# Side-chain swaps in a nanobody against a phosphohexomutase domain

The target is a bacterial alpha-D-phosphohexomutase C-terminal domain-containing protein.

Target sequence: MLNYSLFPSSGEINSKLDHPKAAIDRVFLAYEAAAENIDYTDGISMEFADWRFNLRSSNTEPVVRLNVESRGDEALMQEKITAILALLRG

Starting nanobody, numbered sequentially along the chain: EVQLVESGGGLVQPGGSLTLSCAASGFTFSISIMAWYRQAPGKKRELVAGVASDGFLLYMDSVKGRFTISRDNAKNSVYLQMNSLRAEDTAVYYCAAIQLGDSRNFYWGQGTLVTVSS

Co-folded model of the target and the binder:
Amino acid sequence: MLNYSLFPSSGEINSKLDHPKAAIDRVFLAYEAAAENIDYTDGISMEFADWRFNLRSSNTEPVVRLNVESRGDEALMQEKITAILALLRG
Amino acid sequence: EVQLVESGGGLVQPGGSLTLSCAASGFTFSISIMAWYRQAPGKKRELVAGVASDGFLLYMDSVKGRFTISRDNAKNSVYLQMNSLRAEDTAVYYCAAIQLGDSRNFYWGQGTLVTVSS
């Protein structure tokens, strides 16, 4: 079992949304310019200096899944979770 | 064939205004993120402003309050109103369309030059 005290992780946070595509587009636009790397292999993954997130949608349900990780900074991780969830909800 | 055709660039004095337009065709405009990027000589291309399919707006800090992005889905067009122009705004401005569905596509126009010079 990995010790997340060095790399805090939110685990998978599920949001049921009326319009998942629009919600994902809002998060993309908000963070795209600041990202150091963006990967599209599994939804959208964006990497930043001290944190990263992955955002995916379900093909069969109106659910968006979020995972956020940080480099030893629990407060940063919680801040970003809050901000991204607010964007997803609109 | 995907086309993004920018227009409205030109030479303008500091403090002046320009409106850039981008006419789009060959893809589903209404579900795309539309954005304006710019590239000044010797600099990297940077995002100026964007508008998501649901109308969500984003501006780079240096243009907030001076530039306004808008889209017209009926005309497949996106606009950038630029007011209070500064010498630092001199660049080639590019219209971009971004699609994140099953196909991940970035489409670019050819650019329109904006020169802000006294």
């Amino acid at each position: 079992m990995l010790n997340y005290s060095l790399f805090p992780s939110s685990g998978e946070i599920n949001s049921k949304l009326d319009h998942p595509k629009a919600a994902i587009d809002r998060v993309f636009l908000a963070y795209e310019a600041a990202a150091e790397n963006i990967d599209y292999t599994d939804g959208i993954s964006m990497e930043f200096a001290d944190w990263r997130f992955n955002l995916r949608s379900s093909n069969t349900e109106p659910v968006v899944r979020l995972n956020v990780e940080s480099r030893g900074d629990e407060a940063l991780m919680q801040e970003k979770i809050t901000a991204i969830l607010a964007l997803l909800r609109g | 064939e995907v086309q993004l055709v920018e227009s409205g660039g030109g030479l303008v004095q500091p403090g002046g205004s320009l409106t850039l337009s981008c006419a789009a065709s060959g893809f589903t405009f209404s579900i795309s993120i539309m954005a304006w990027y710019r590239q000044a000589p010797g600099k990297k291309r940077e995002l100026v402003a964007g508008v998501a399919s649901d109308g969500f707006l984003l501006y780079m800090d240096s243009v907030k309050g001076r530039f306004t992005i808008s889209r017209d889905n009926a005309k497949n067009s996106v606009y950038l109103q630029m007011n209070s122009l500064r010498a630092e705004d001199t660049a080639v401005y590019y219209c971009a369309a971004i699609q994140l569905g099953d196909s991940r596509n970035f489409y670019w126009g050819q650019g329109t030059l904006v020169t802000v010079s006294s």

All structures and effects on binding described here are computed predictions, not measurements.

## CDR2 position 56 and the target's Arg26, Leu29 and Leu87

Round 1 tests Phe56→Gln in the starting nanobody, which is our incumbent, the best design so far. The predicted interaction loses a great deal of strength. The binder's Phe56 rests against the target's helical residues Arg26, Leu29 and Leu87, whereas the glutamine variant has no reliable docking position. Leucines and the aliphatic stem of an arginine make a largely nonpolar surface, so a flexible, polar amide is probably a poor substitute for the ring.

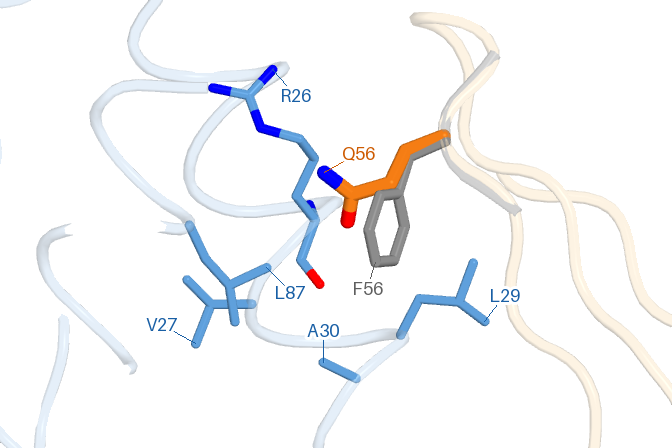
Phe56→Gln overlaid on the incumbent's pose near target Arg26, Leu29 and Leu87, with the old side chain gray, the new one orange and target residues blue. In every panel, a dashed line is a polar contact in that particular model; the description keeps to bonds found in a majority of the models.

For round 2, consider Phe56→Leu. Relative to the incumbent, predicted affinity is sharply lowered. The packing against target Arg26, Leu29 and Leu87 gives way to a complex that cannot be modelled with confidence. Since leucine is nonpolar, hydrophobicity alone seems insufficient. Its shorter, branched side chain may fail to span the surface that a flat ring covers.

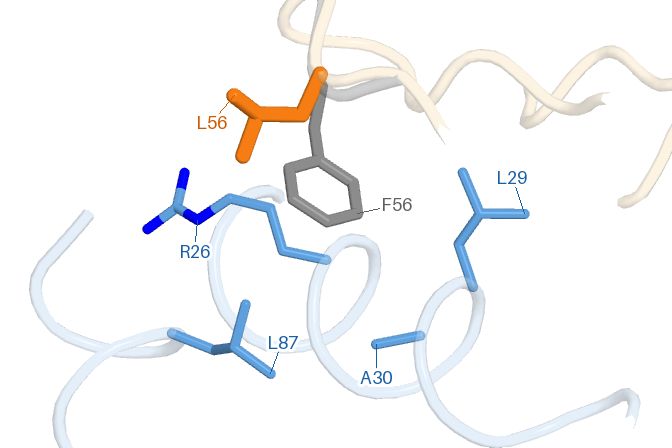
Phe56→Leu superimposed on the incumbent's pose, beside target Arg26, Leu29, Ala30 and Leu87.

In round 3, what Phe56→Thr does to predicted binding is weaken it severely. Again the nanobody's placement becomes uncertain. Threonine branches close to the backbone and carries a hydroxyl, so it likely lacks both the reach and the nonpolar area to replace phenylalanine against the target's leucines.

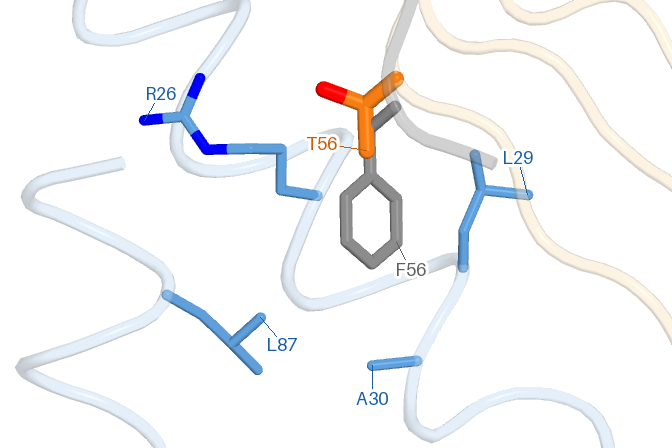
Phe56→Thr with target Arg26, Leu29, Ala30 and Leu87.

The modelled interaction of the round 4 variant, Phe56→Gly, loses much of the incumbent's strength. No dependable pose emerges. Glycine removes the whole side chain that lay on target Arg26, Leu29 and Leu87, and it may also loosen the CDR2 loop. The incumbent keeps Phe56.

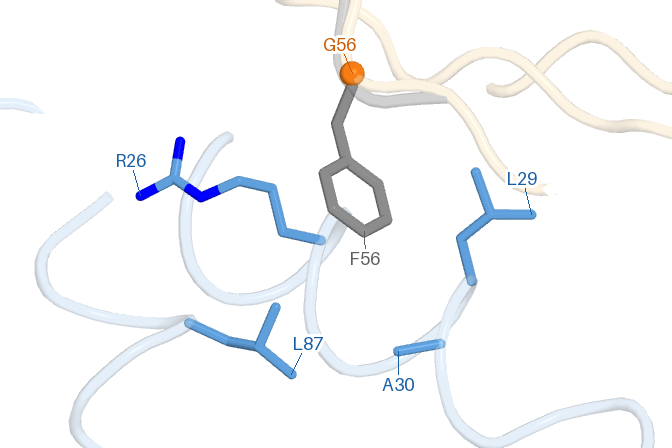
Phe56→Gly laid over the incumbent's pose, with target Arg26, Leu29, Ala30 and Leu87.

## CDR3 position 98 and the target's Phe28

Round 5 turns to Ile98→Leu. The expected affinity of this binder falls far below the incumbent's. The binder's Ile98 sits against the target's Phe28, but with leucine there is no trustworthy arrangement to inspect. These side chains are isomers of similar hydrophobicity, which points to shape as the cause. Moving the branch one carbon outward may spoil the fit against the ring or alter the base of CDR3, and Ile98 stays.

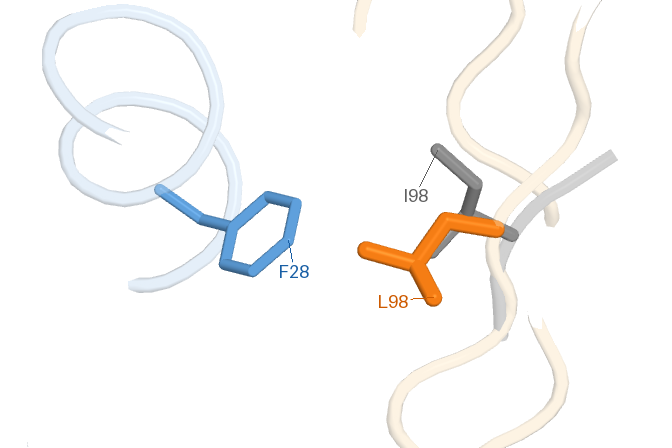
Ile98→Leu next to target Phe28.

## Back to CDR2 position 56

In round 6, Phe56→Tyr leaves predicted binding about as it is. Tyrosine lies against target Arg26, Leu29 and Leu87 just as phenylalanine does. Set beside glutamine, leucine, threonine and glycine, this result suggests that the position needs a broad aromatic face. The added hydroxyl is tolerated without evident benefit, so the incumbent is unchanged.

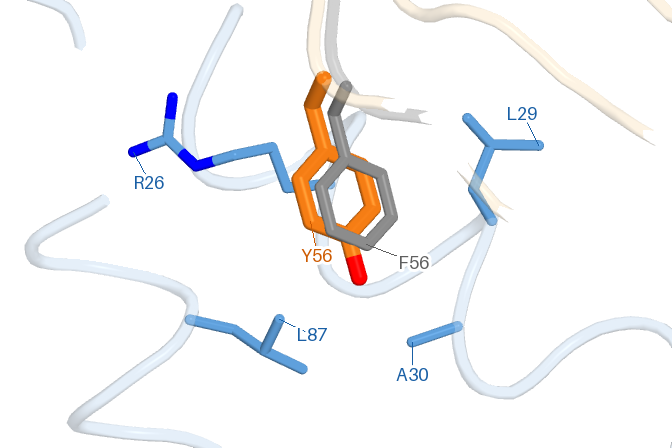
Phe56→Tyr among target Arg26, Leu29, Ala30 and Leu87.

## The CDR3 loop along the target's Lys21, Phe28 and Tyr40

The predicted interaction made by the round 7 variant, Gly101→Asp, gains strength over the incumbent. Glycine has no consistent partner on the target, while aspartate just grazes the target's Lys21. Nearby contacts also change: the binder's Leu100 and Asn105 come to rest on target Tyr40, and the binder's Arg104 leaves it.

A carboxylate near a lysine offers favorable electrostatics, although such a light contact should not be read as a salt bridge. Replacing glycine also restricts the backbone, which could help position the loop. Either effect may contribute, and Asp101 is carried forward in the new incumbent.

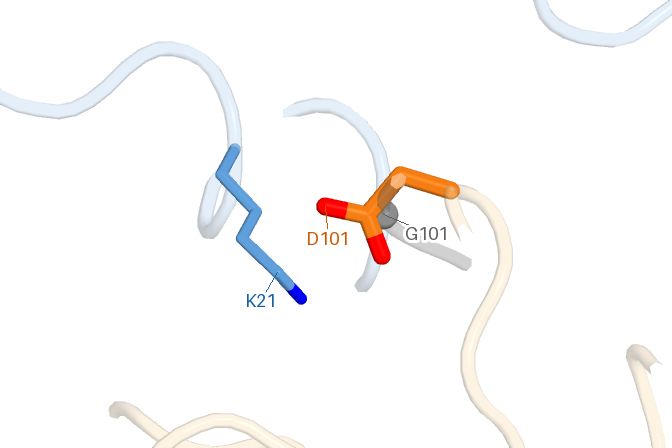
Gly101→Asp and target Lys21.

Now consider Phe106→Val in round 8. Relative to the new incumbent, computed affinity is greatly lowered. The binder's Phe106 meets the target's Phe28, whereas valine makes no lasting contact, presumably because it is too short. Elsewhere, binder Ser53 gains a hydrogen bond to target Asp25, and binder Arg104 replaces Asn105 on target Tyr40. These adjustments apparently cannot make up for the lost aromatic packing, and Phe106 is retained.

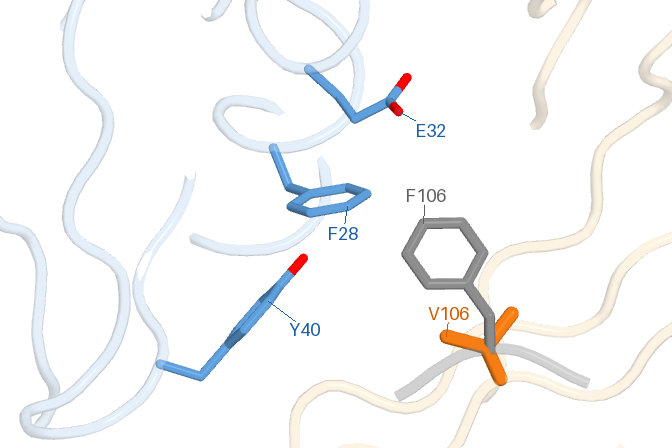
Phe106→Val with target Phe28, Glu32 and Tyr40.

What Ser103→Gly does to modelled binding in round 9 is weaken it. Neither residue is in regular contact with the target, yet the binder's Leu100 loses its hold on target Tyr40. The effect therefore looks indirect. Glycine permits more backbone conformations and may leave neighboring side chains less well placed, so a residue can matter without touching the target. Ser103 stays.

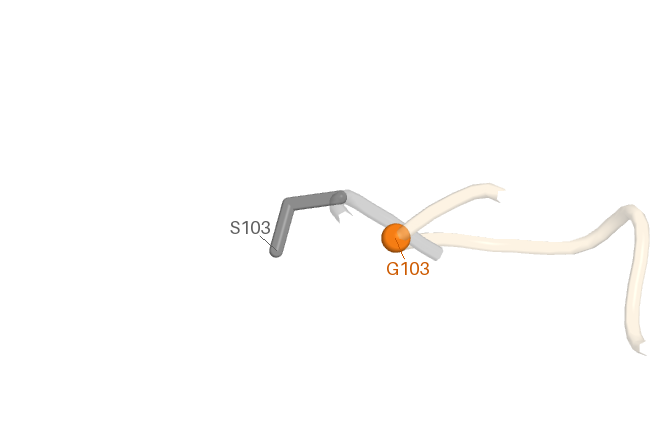
Ser103→Gly, with no target residue near enough to be drawn.

In round 10, the interaction made by the Asn105→Tyr variant is predicted to lose strength against the incumbent. Both side chains lie against the target's Tyr40, but with tyrosine the binder's Leu100 no longer does. The larger ring may crowd this part of the loop and displace its neighbor. Placing one aromatic residue beside another does not guarantee a gain, and the incumbent keeps Asn105.

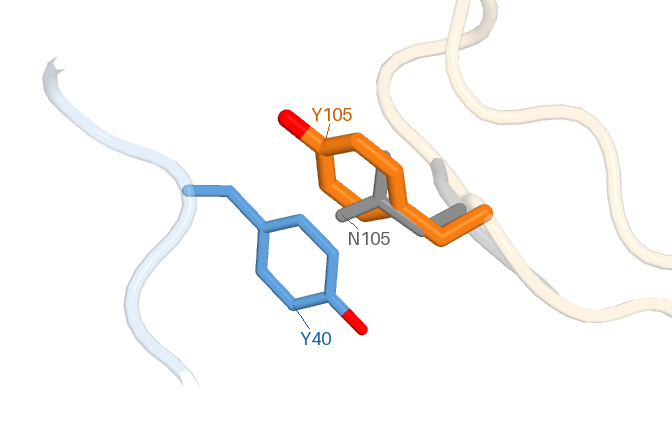
Asn105→Tyr beside target Tyr40.

## CDR2 position 52 and the target's Asp25, Arg26 and Leu29

For round 11, consider Ala52→Phe. Relative to the incumbent, the predicted affinity of this binder is raised. Alanine only brushes the target's Asp25 and Leu29, while phenylalanine packs against both and against Arg26 as well. The ring plausibly fills space that a methyl group leaves open, covering the leucine and the aliphatic portions of the charged residues.

The nanobody also shifts on the target. In its framework, Lys44 gains a hydrogen bond to the backbone of target Ala33, and Leu47 settles on target Leu29. The binder's Phe56 now reaches target Gly90. In exchange, CDR1 gives up the backbone hydrogen bond from Ile31 to target Lys21 and the packing of Ile33 on target Asp25 and Leu29. The gain may thus reflect the whole rearrangement as well as the ring's own contacts. Phe52 joins Asp101 in the incumbent.

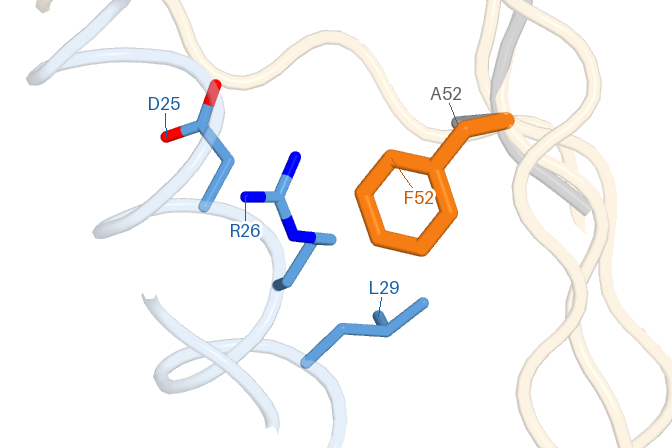
Ala52→Phe with target Asp25, Arg26 and Leu29, the previous binder superimposed on the new pose.

In round 12, what Phe52→Lys does to computed binding is weaken it drastically. Where phenylalanine covers target Asp25, Arg26 and Leu29, lysine yields no convincing bound structure. One might expect it to pair with the aspartate, but it would also bring positive charge close to the arginine and trade a rigid ring for a narrow, flexible chain. Nonpolar coverage seems more useful here, and Phe52 remains.

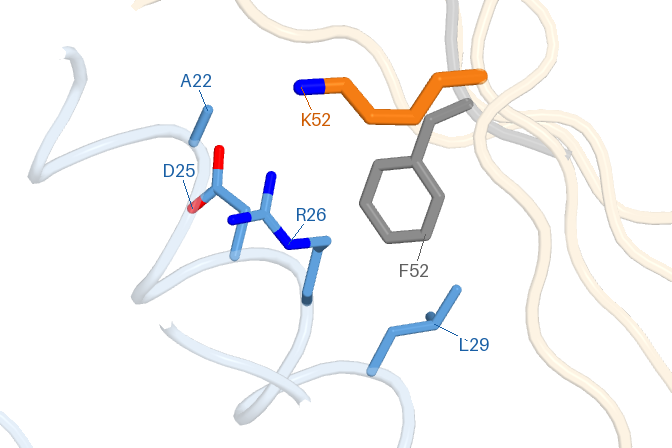
Phe52→Lys overlaid on the incumbent's pose, with target Ala22, Asp25, Arg26 and Leu29.

## CDR3 positions 104 and 106 around the target's Phe28

The Arg104→Leu variant of round 13 loses a great deal of predicted interaction strength. In the incumbent's present pose, the binder's Arg104 lies against target Phe28 and Tyr40, while the leucine variant cannot be placed reliably. Aromatic partners might seem to invite a hydrophobic residue, but their electron-rich faces also attract cations. Leucine gives up both length and positive charge, and either loss could explain the result.

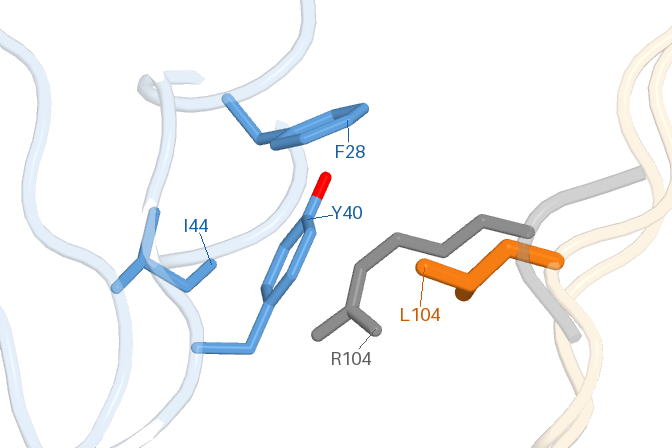
Arg104→Leu laid over the incumbent's pose, near target Phe28, Tyr40 and Ile44.

Round 14 brings Arg104→Lys. Expected affinity is neither clearly raised nor clearly lowered. Lysine preserves the contacts with target Phe28 and Tyr40, so arginine's guanidinium group appears dispensable. Together with the leucine result, this suggests a preference for a long, positively charged side chain, though it does not separate reach from charge. With no gain from lysine, the incumbent retains Arg104.

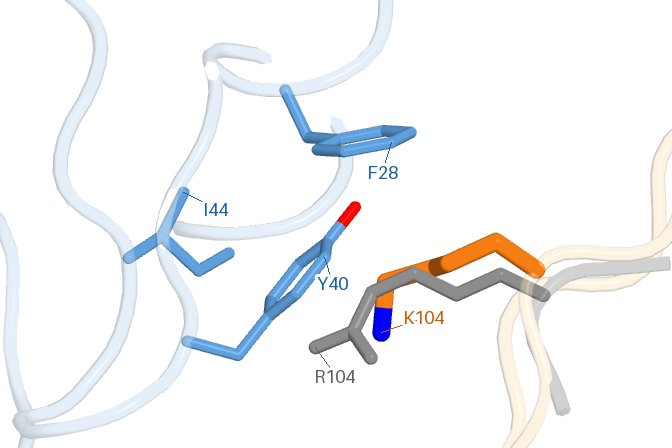
Arg104→Lys with target Phe28, Tyr40 and Ile44.

In round 15, Phe106→Gly greatly weakens predicted binding. The binder's Phe106 by now touches target Phe28, Leu29 and Glu32, and without its side chain the docking is uncertain. Valine at this position was also very costly in an earlier incumbent. The missing ring is the simplest explanation for both results, with added flexibility a possible further cost of glycine. The swap is not kept.

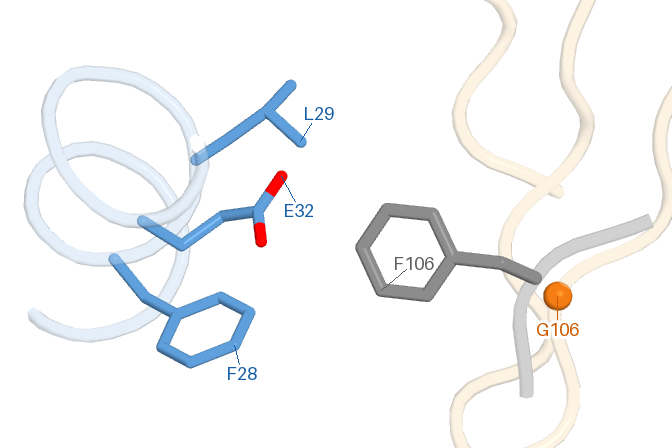
Phe106→Gly superimposed on the incumbent's pose, beside target Phe28, Leu29 and Glu32.

## CDR2 position 58 and the target's Leu29 and Ala30

In round 16, the modelled interaction made by the Leu58→Ala variant falls far short of the incumbent's strength. The binder's Leu58 rests on target Leu29 and Ala30, whereas the alanine variant has no well-defined binding mode. Alanine remains nonpolar but probably cannot reach far enough to cover this stretch of helix. Leu58 stays.

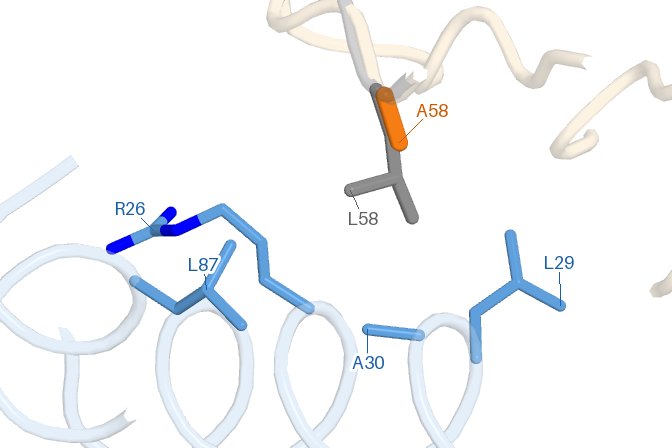
Leu58→Ala overlaid on the incumbent's pose, with target Arg26, Leu29, Ala30 and Leu87.

## The interface as a whole

The best design of the series carries Gly101→Asp and Ala52→Phe. It is predicted to bind far better than the starting nanobody, and its interface is modelled with confidence.

Final sequence: EVQLVESGGGLVQPGGSLTLSCAASGFTFSISIMAWYRQAPGKKRELVAGVFSDGFLLYMDSVKGRFTISRDNAKNSVYLQMNSLRAEDTAVYYCAAIQLDDSRNFYWGQGTLVTVSS

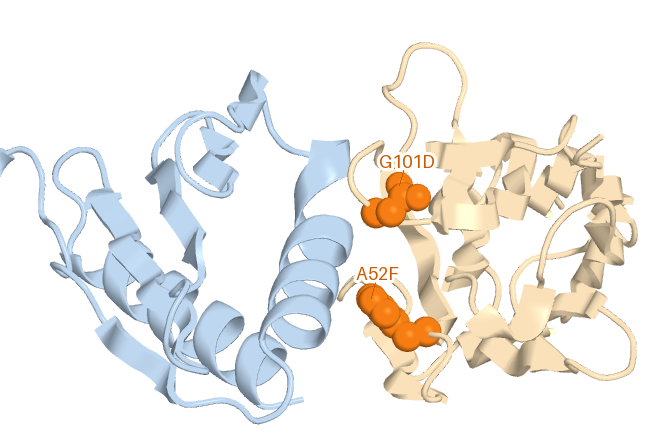
The whole final complex, with the target pale blue, the binder pale orange and the side chains from Ala52→Phe and Gly101→Asp as orange spheres.

The predictions favor a binder that covers the target's helical surface from Asp25 to Ala30 with large, well-fitted nonpolar side chains. In CDR2, that means phenylalanine at 52 over target Asp25, Arg26 and Leu29, an aromatic ring at 56 against target Arg26 and Leu87, and leucine at 58 on target Leu29 and Ala30. Tyrosine matches phenylalanine at 56, at least in the starting design.

In CDR3, they favor isoleucine at 98, which finishes on target Leu29, and phenylalanine at 106 across target Phe28, Leu29 and Glu32. Position 104 suits arginine or lysine against target Phe28 and Tyr40, and aspartate is preferred to glycine at 101. The binder's Leu100 adds packing on target Asp25 and Phe28 and a backbone hydrogen bond to target Lys21. Framework Tyr37 and Lys44 hydrogen-bond to target Glu32 and the Ala33 backbone, respectively, and framework Leu47 meets target Leu29, although no swap tests Leu100 or these framework residues.

The predictions argue against nonaromatic replacements at binder positions 52, 56 and 106, against trimming Leu58 to alanine, and against leucine at 98 or 104. They also disfavor glycine at 103 and tyrosine at 105, where a swap appears to disturb the packing of a neighbor in the loop.